# Fitting a minibinder to the helices of FliT

The surface our binder covers is a long, mostly helical face of the flagellar protein FliT, from an unclassified Methylobacterium. It is rich in leucine, valine and alanine, with charged side chains along its edges. The binder is 85 residues long and lays two helices against it. The structures and outcomes here are all computed, with no binding measurements behind them.

The target: MAGLAQLEEQAVERLTLRLVEDAYYDLAAVVQAAKPQAAAALLAVMEQRVTDVLTLLCRTRSEGERSEVIALAVGERIAEIMDQAHGRPSHVRAA

The starting binder: MSKKEKLKALENFQDEMNEIAIKLIKGFNQIIEELVKAFKKDEDFDEDEVEEFEDKLEKLEDKFLEKIEKDYKEEYEELEKEFFS

In silico complex, binder last:
Amino acid sequence: MAGLAQLEEQAVERLTLRLVEDAYYDLAAVVQAAKPQAAAALLAVMEQRVTDVLTLLCRTRSEGERSEVIALAVGERIAEIMDQAHGRPSHVRAA
Amino acid sequence: MSKKEKLKALENFQDEMNEIAIKLIKGFNQIIEELVKAFKKDEDFDEDEVEEFEDKLEKLEDKFLEKIEKDYKEEYEELEKEFFS
């Protein structure tokens, strides 16, 4: 069984990912509504910055391998959101 | 587990979440700055459209701050119940 430190670490990671995902959805909605013609370029900037922030947070917080798995999963989720916001078919390859 | 170890884990959660919150807010502000710059650069907009866009983003920042505080409190309480139940 994982100890108290691992339970605390999992709570931090789960909460952080949820907060970032919710913030991204809210930002994407504002961008898409305000300028749908430019949304693809604006959301691409956003996706890169969110991915960089999550990668940094996972590295500065984690000393284990689970943080890399979480960063990849969040990156794939953000890519799926980008495809939906652009009106493109979803191309999620990983489950 | 001892009660001292459980209290230390909760303290670590608070400390880590405080550090992460600062980085999340900074990252959110940087994204907003880049979005506003890209919005202005991509097309000519009248000043009312730019102001409305900036106002909407400012409201999202306030919402994000409130959500961070609320969600941290709820998660702390859930961990406390788990550790001491």

1. Would E to R at position 16, I to L at 20, D to N at 42 and K to P at 56 hurt the binder's grip? Yes, predicted binding is far weaker, so the starting design stays. The variant has no reliable placement on the target, leaving only the old contacts as clues. The binder's E16 forms a salt bridge with target R61, which an arginine would probably repel, and proline at 56 could disrupt the second helix. Neither can be singled out.

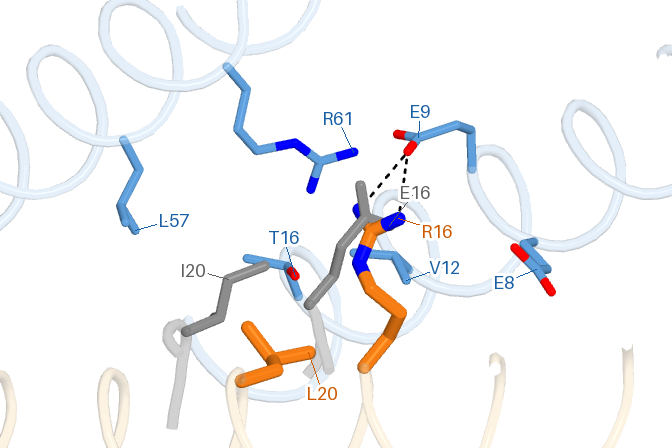
E to R at 16 and I to L at 20 near target E8, V12, T16, L57 and R61, with old side chains gray, new ones orange and target residues blue. Each close-up shows one of several predicted models, with close polar atoms joined by dashes; a bond that most other predictions lack is treated as absent in the text.

2. Would K to L at position 6, F to L at 53, L to V at 57 and D to R at 71 make the binder better? Probably not; it looks far worse, and is dropped. Again, the model cannot place it with confidence. In the starting design, binder D71 pairs with target R18, so reversing that charge is a plausible cause, though the other substitutions may contribute.

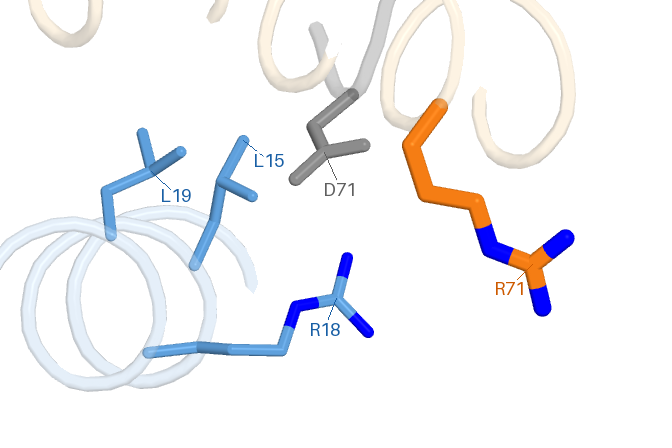
D to R at 71, laid onto the earlier design's pose, beside target L15, R18 and L19.

3. Does the binder lose or gain affinity with M to P at position 1, I to M at 31 and E to D at 34? It gains predicted affinity and becomes the best design so far. The flexible methionine at 31 keeps isoleucine's contacts with target M46, R49 and V50 and also reaches target L27. The shorter acid at 34 lets go of target V45 but keeps the salt bridge to R49, while the proline still touches target L4. Fuller contact around 31 may explain the gain, although the binder's K23 and L24 slip away from target L57.

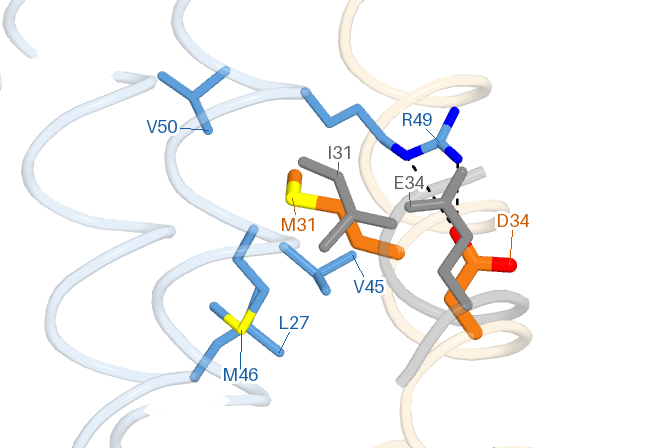
I to M at 31 and E to D at 34, with target L27, V45, M46, R49 and V50.

4. Is a design with P to V at position 1, K to A at 6 and D to H at 34 a stronger binder or a weaker one? A weaker one, by prediction, and it is set aside. Histidine rests against target R49 without aspartate's salt bridge. Valine still meets target L4, but the small alanine at 6 only grazes it. Either the lost charge pair or the thinner contact could be responsible.

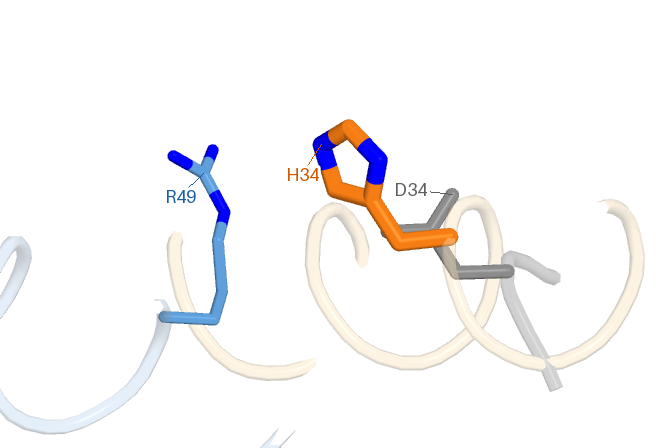
D to H at 34, beside target R49.

5. Would K to Y at position 23, G to L at 27, Q to E at 30 and L to I at 35 hurt the grip? No, they are predicted to improve it, and this is now the best design so far. Where glycine offered no side chain, the binder's new L27 lies against target R49, V50 and V53. Tyrosine settles onto target L57, which lysine only brushed, and E30 gives target R49 another acidic partner. Isoleucine at 35 adds target L27 to its hydrophobic neighbors. Each substitution adds contact, so the credit cannot be divided.

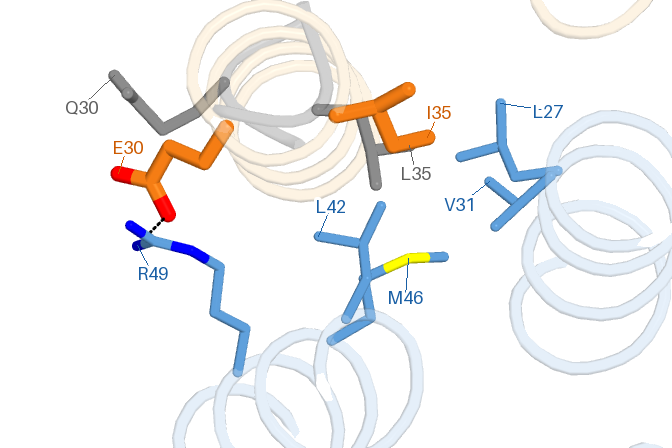
L to I at 35 and Q to E at 30, with target L27, V31, L42, M46 and R49.

6. Would D to L at position 34, F to Y at 64 and L to M at 79 make the binder better? Probably not; it looks worse, and none is kept. Leucine touches target V45 and R49 but gives up the salt bridge. Tyrosine adds a hydrogen bond to the backbone of target L19, and methionine shifts from target A11 to E8. The new contacts apparently do not make up for those lost.

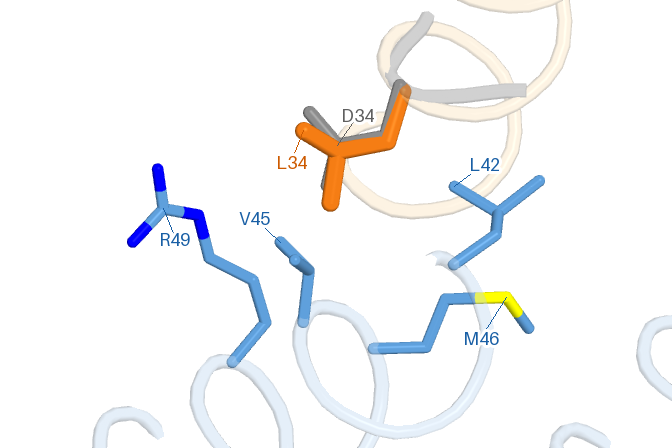
D to L at 34, among target L42, V45, M46 and R49.

7. Is affinity lost or gained with K to R at position 6, I to L at 20, K to Q at 67 and L to R at 79? Predicted affinity falls sharply, so the best design so far stands. Arginine at 6 loses target L4, and leucine at 20 trades target L57 for V12. Glutamine gives up the salt bridge to target D22, while arginine at 79 leaves target A11 and puts a positive charge near target R14. The damage seems spread across both binder helices.

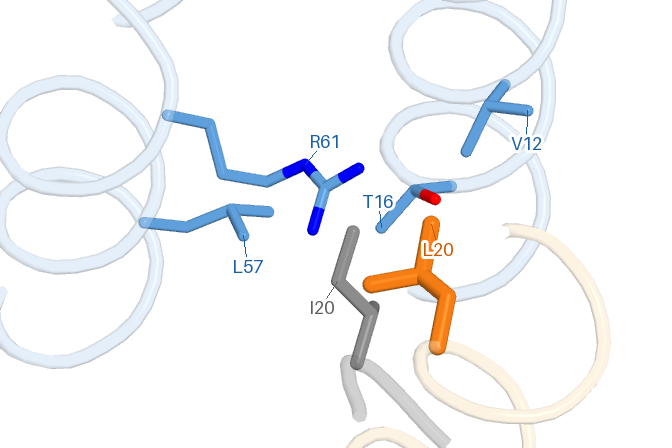
I to L at 20, with target V12, T16, L57 and R61.

8. Do E to K at position 16, E to K at 30, F to R at 39 and D to E at 42 give a stronger binder or a weaker one? The prediction is a weaker one, and it goes no further. The binder's K16 swaps a salt bridge with target R61 for one with E8. Its K30 now faces target R49, and its R39 faces target K35, both like-charge pairings. The longer acid at 42 also loses the bridge to K35. A poorer charge match is the likely explanation.

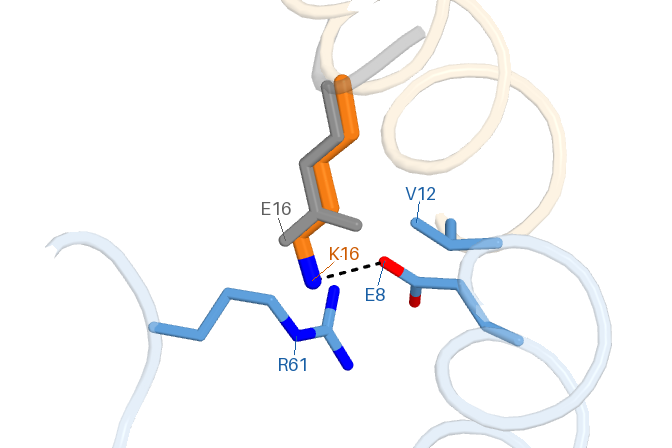
E to K at 16, with target E8, V12 and R61.

9. Would L to A at position 24, F to W at 28 and A to W at 38 hurt the grip? No, predicted binding holds about steady, and the best design so far stays. Tryptophan at 38 spreads from target L42 to V31, A34, K35 and A38, with hydrogen bonds to the last two. Tryptophan at 28 keeps phenylalanine's partners, target A23 and L27. Alanine at 24, however, loses target T16 and hardly reaches L19. Gains and losses may be cancelling.

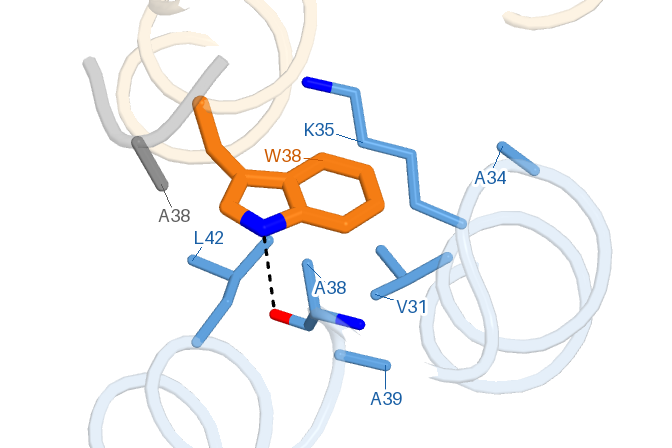
A to W at 38, with target V31, A34, K35, A38, A39 and L42.

10. Would N to L at position 12, F to L at 13, L to Y at 27 and E to Q at 30 make the binder better? Probably not; it looks much worse, and is discarded. Neither tyrosine at 27 nor glutamine at 30 keeps a lasting hold on the target, so their contacts around target R49, V50 and V53 disappear. The ring may be too bulky for leucine's place. The smaller side chain at 13 also loses target A11, while position 12 remains at the fringe.

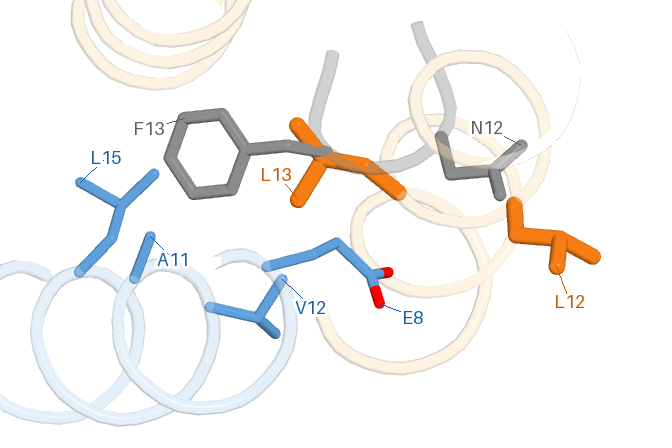
F to L at 13 and N to L at 12, near target E8, A11, V12 and L15.

11. Does the binder lose or gain affinity with M to F at position 17, E to Q at 30 and I to V at 35? It is expected to lose affinity, so these are left behind. Glutamine still touches target R49, but a neutral amide cannot form the salt bridge. Valine, a carbon shorter than isoleucine, no longer reaches target L27 or L42, and phenylalanine exchanges target V12 for L19. Lost charge and looser packing could both matter.

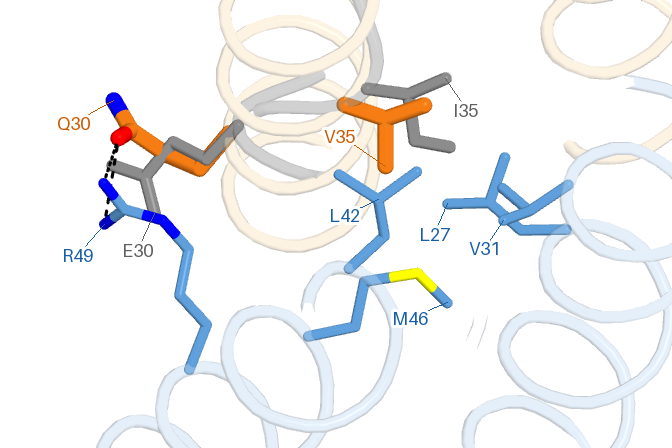
I to V at 35 and E to Q at 30, with target L27, V31, L42, M46 and R49.

12. Does D to S at position 34, on its own, give a stronger binder or a weaker one? A weaker one in the model, so aspartate stays. The short, neutral serine scarcely meets target R49, and the binder's nearby Y23, L27 and E30 lose contacts too. This isolated substitution suggests that the acid helps anchor the whole stretch, consistent with the designs carrying histidine or leucine here.

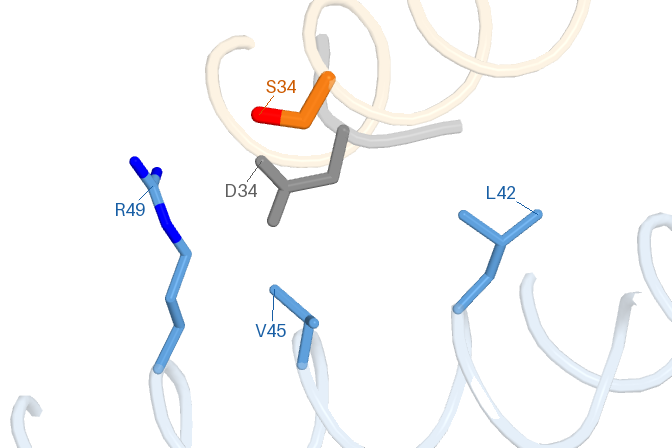
D to S at 34, near target L42, V45 and R49.

13. Would F to L at position 53, by itself, hurt the grip? No, it is predicted to improve it, giving a new best design so far. The contacts do not explain why: phenylalanine lies against target V30 and A34, whereas leucine only skims V30. The same substitution appears in design 2, which shows how a group can hide a useful member.

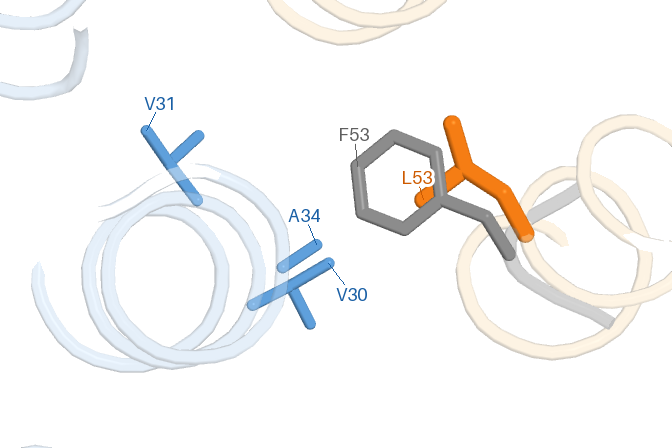
F to L at 53, with target V30, V31 and A34.

14. Would D to Y at position 42 make the binder better? Probably not; it looks worse, and the aspartate is retained. From the loop between the binder's helices, tyrosine lies against target K35 and A38 but loses the salt bridge to K35. With nothing else substituted, this suggests that the charge pair is worth more than the ring's extra surface.

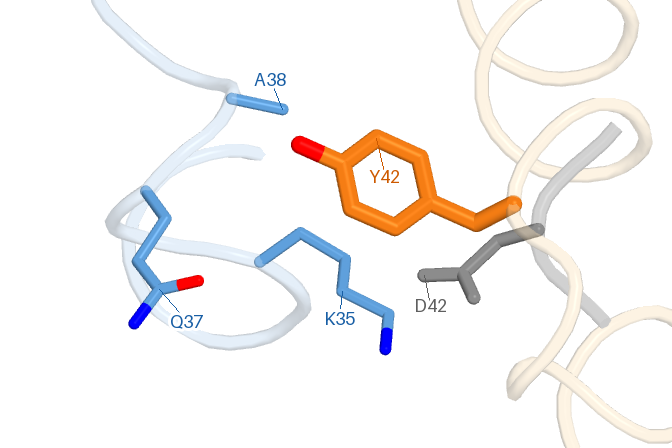
D to Y at 42, beside target K35, Q37 and A38.

15. Is affinity lost or gained with A to T at position 9, I to K at 32, E to K at 66 and F to I at 83? It is gained, by prediction, and this becomes the best design so far. Threonine makes firm contact with target L4 and E8, which alanine only approached. Isoleucine at 83 keeps target L4 but loses L7, and neither new lysine engages the target consistently. Threonine offers the most visible explanation, but it is never tested alone.

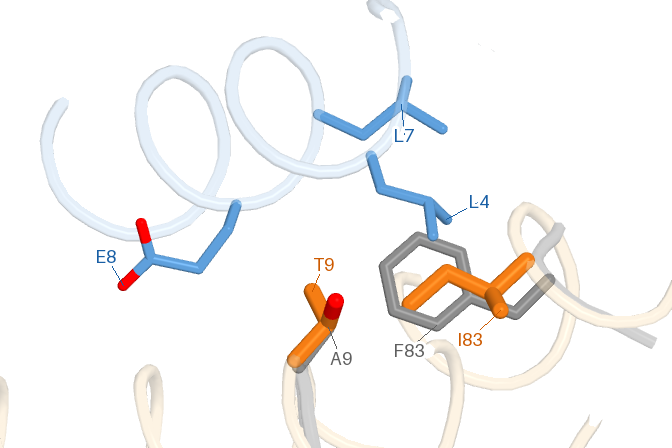
F to I at 83 and A to T at 9, with target L4, L7 and E8.

16. Do T to A at position 9, E to F at 16, M to S at 31 and Y to K at 72 give a stronger binder or a weaker one? A far weaker one is predicted, and they are not kept. Serine largely vacates methionine's place among target L27, M46 and V50, and alanine withdraws from target L4. Phenylalanine still touches target V12 and R61 but has no salt bridge, while lysine keeps tyrosine's contact with target L15. The losses at 9, 16 and 31 probably add up.

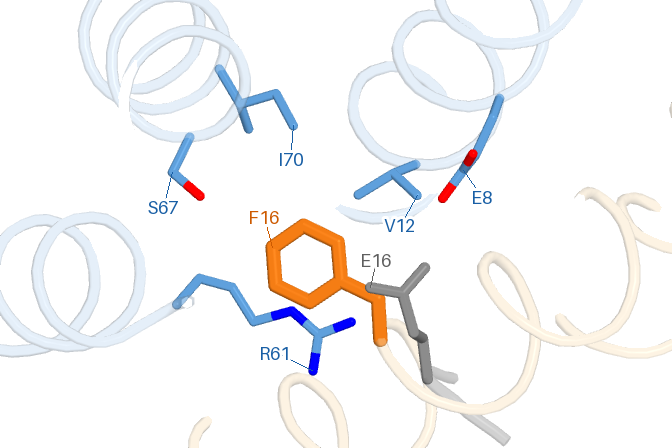
E to F at 16, with target E8, V12, R61, S67 and I70.

The best overall is design 15, which also carries the substitutions from designs 3, 5 and 13. It has a confidently modelled interface and is predicted to bind far better than the start.

Its sequence: PSKKEKLKTLENFQDEMNEIAIYLIKLFNEMKEDIVKAFKKDEDFDEDEVEELEDKLEKLEDKFLKKIEKDYKEEYEELEKEIFS

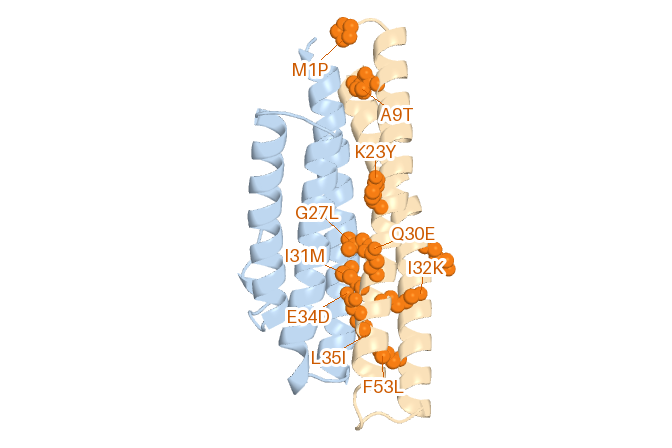
The final complex, with the target pale blue, the binder pale orange and the side chains that differ from the start as orange spheres.

So what does FliT want from a binder? The predictions favor a well-filled hydrophobic center. The binder's L27, F28, M31 and I35 cover target A23, L27, V31, M46, V50 and V53, while its I20 and Y23 meet target L57. Further along, binder F13, M17, L24, F64 and L79 cover the stretch from target A11 to L19, and T9 sits against target L4 and E8. Most of this evidence comes from grouped substitutions, and bigger is not always favored: leucine beats phenylalanine at binder position 53.

Around that center, the predictions favor opposite charges. The clearest cases, each tested alone, are binder D34 against target R49 and binder D42 against target K35. Grouped substitutions also support acids at binder positions 16, 30 and 71, facing target R61, R49 and R18, and lysine at 67, facing target D22. They argue against neutralizing or reversing those charges, putting positive side chains at 39 or 79, shrinking 31 or 35, crowding 27 with a ring, or placing proline inside a helix.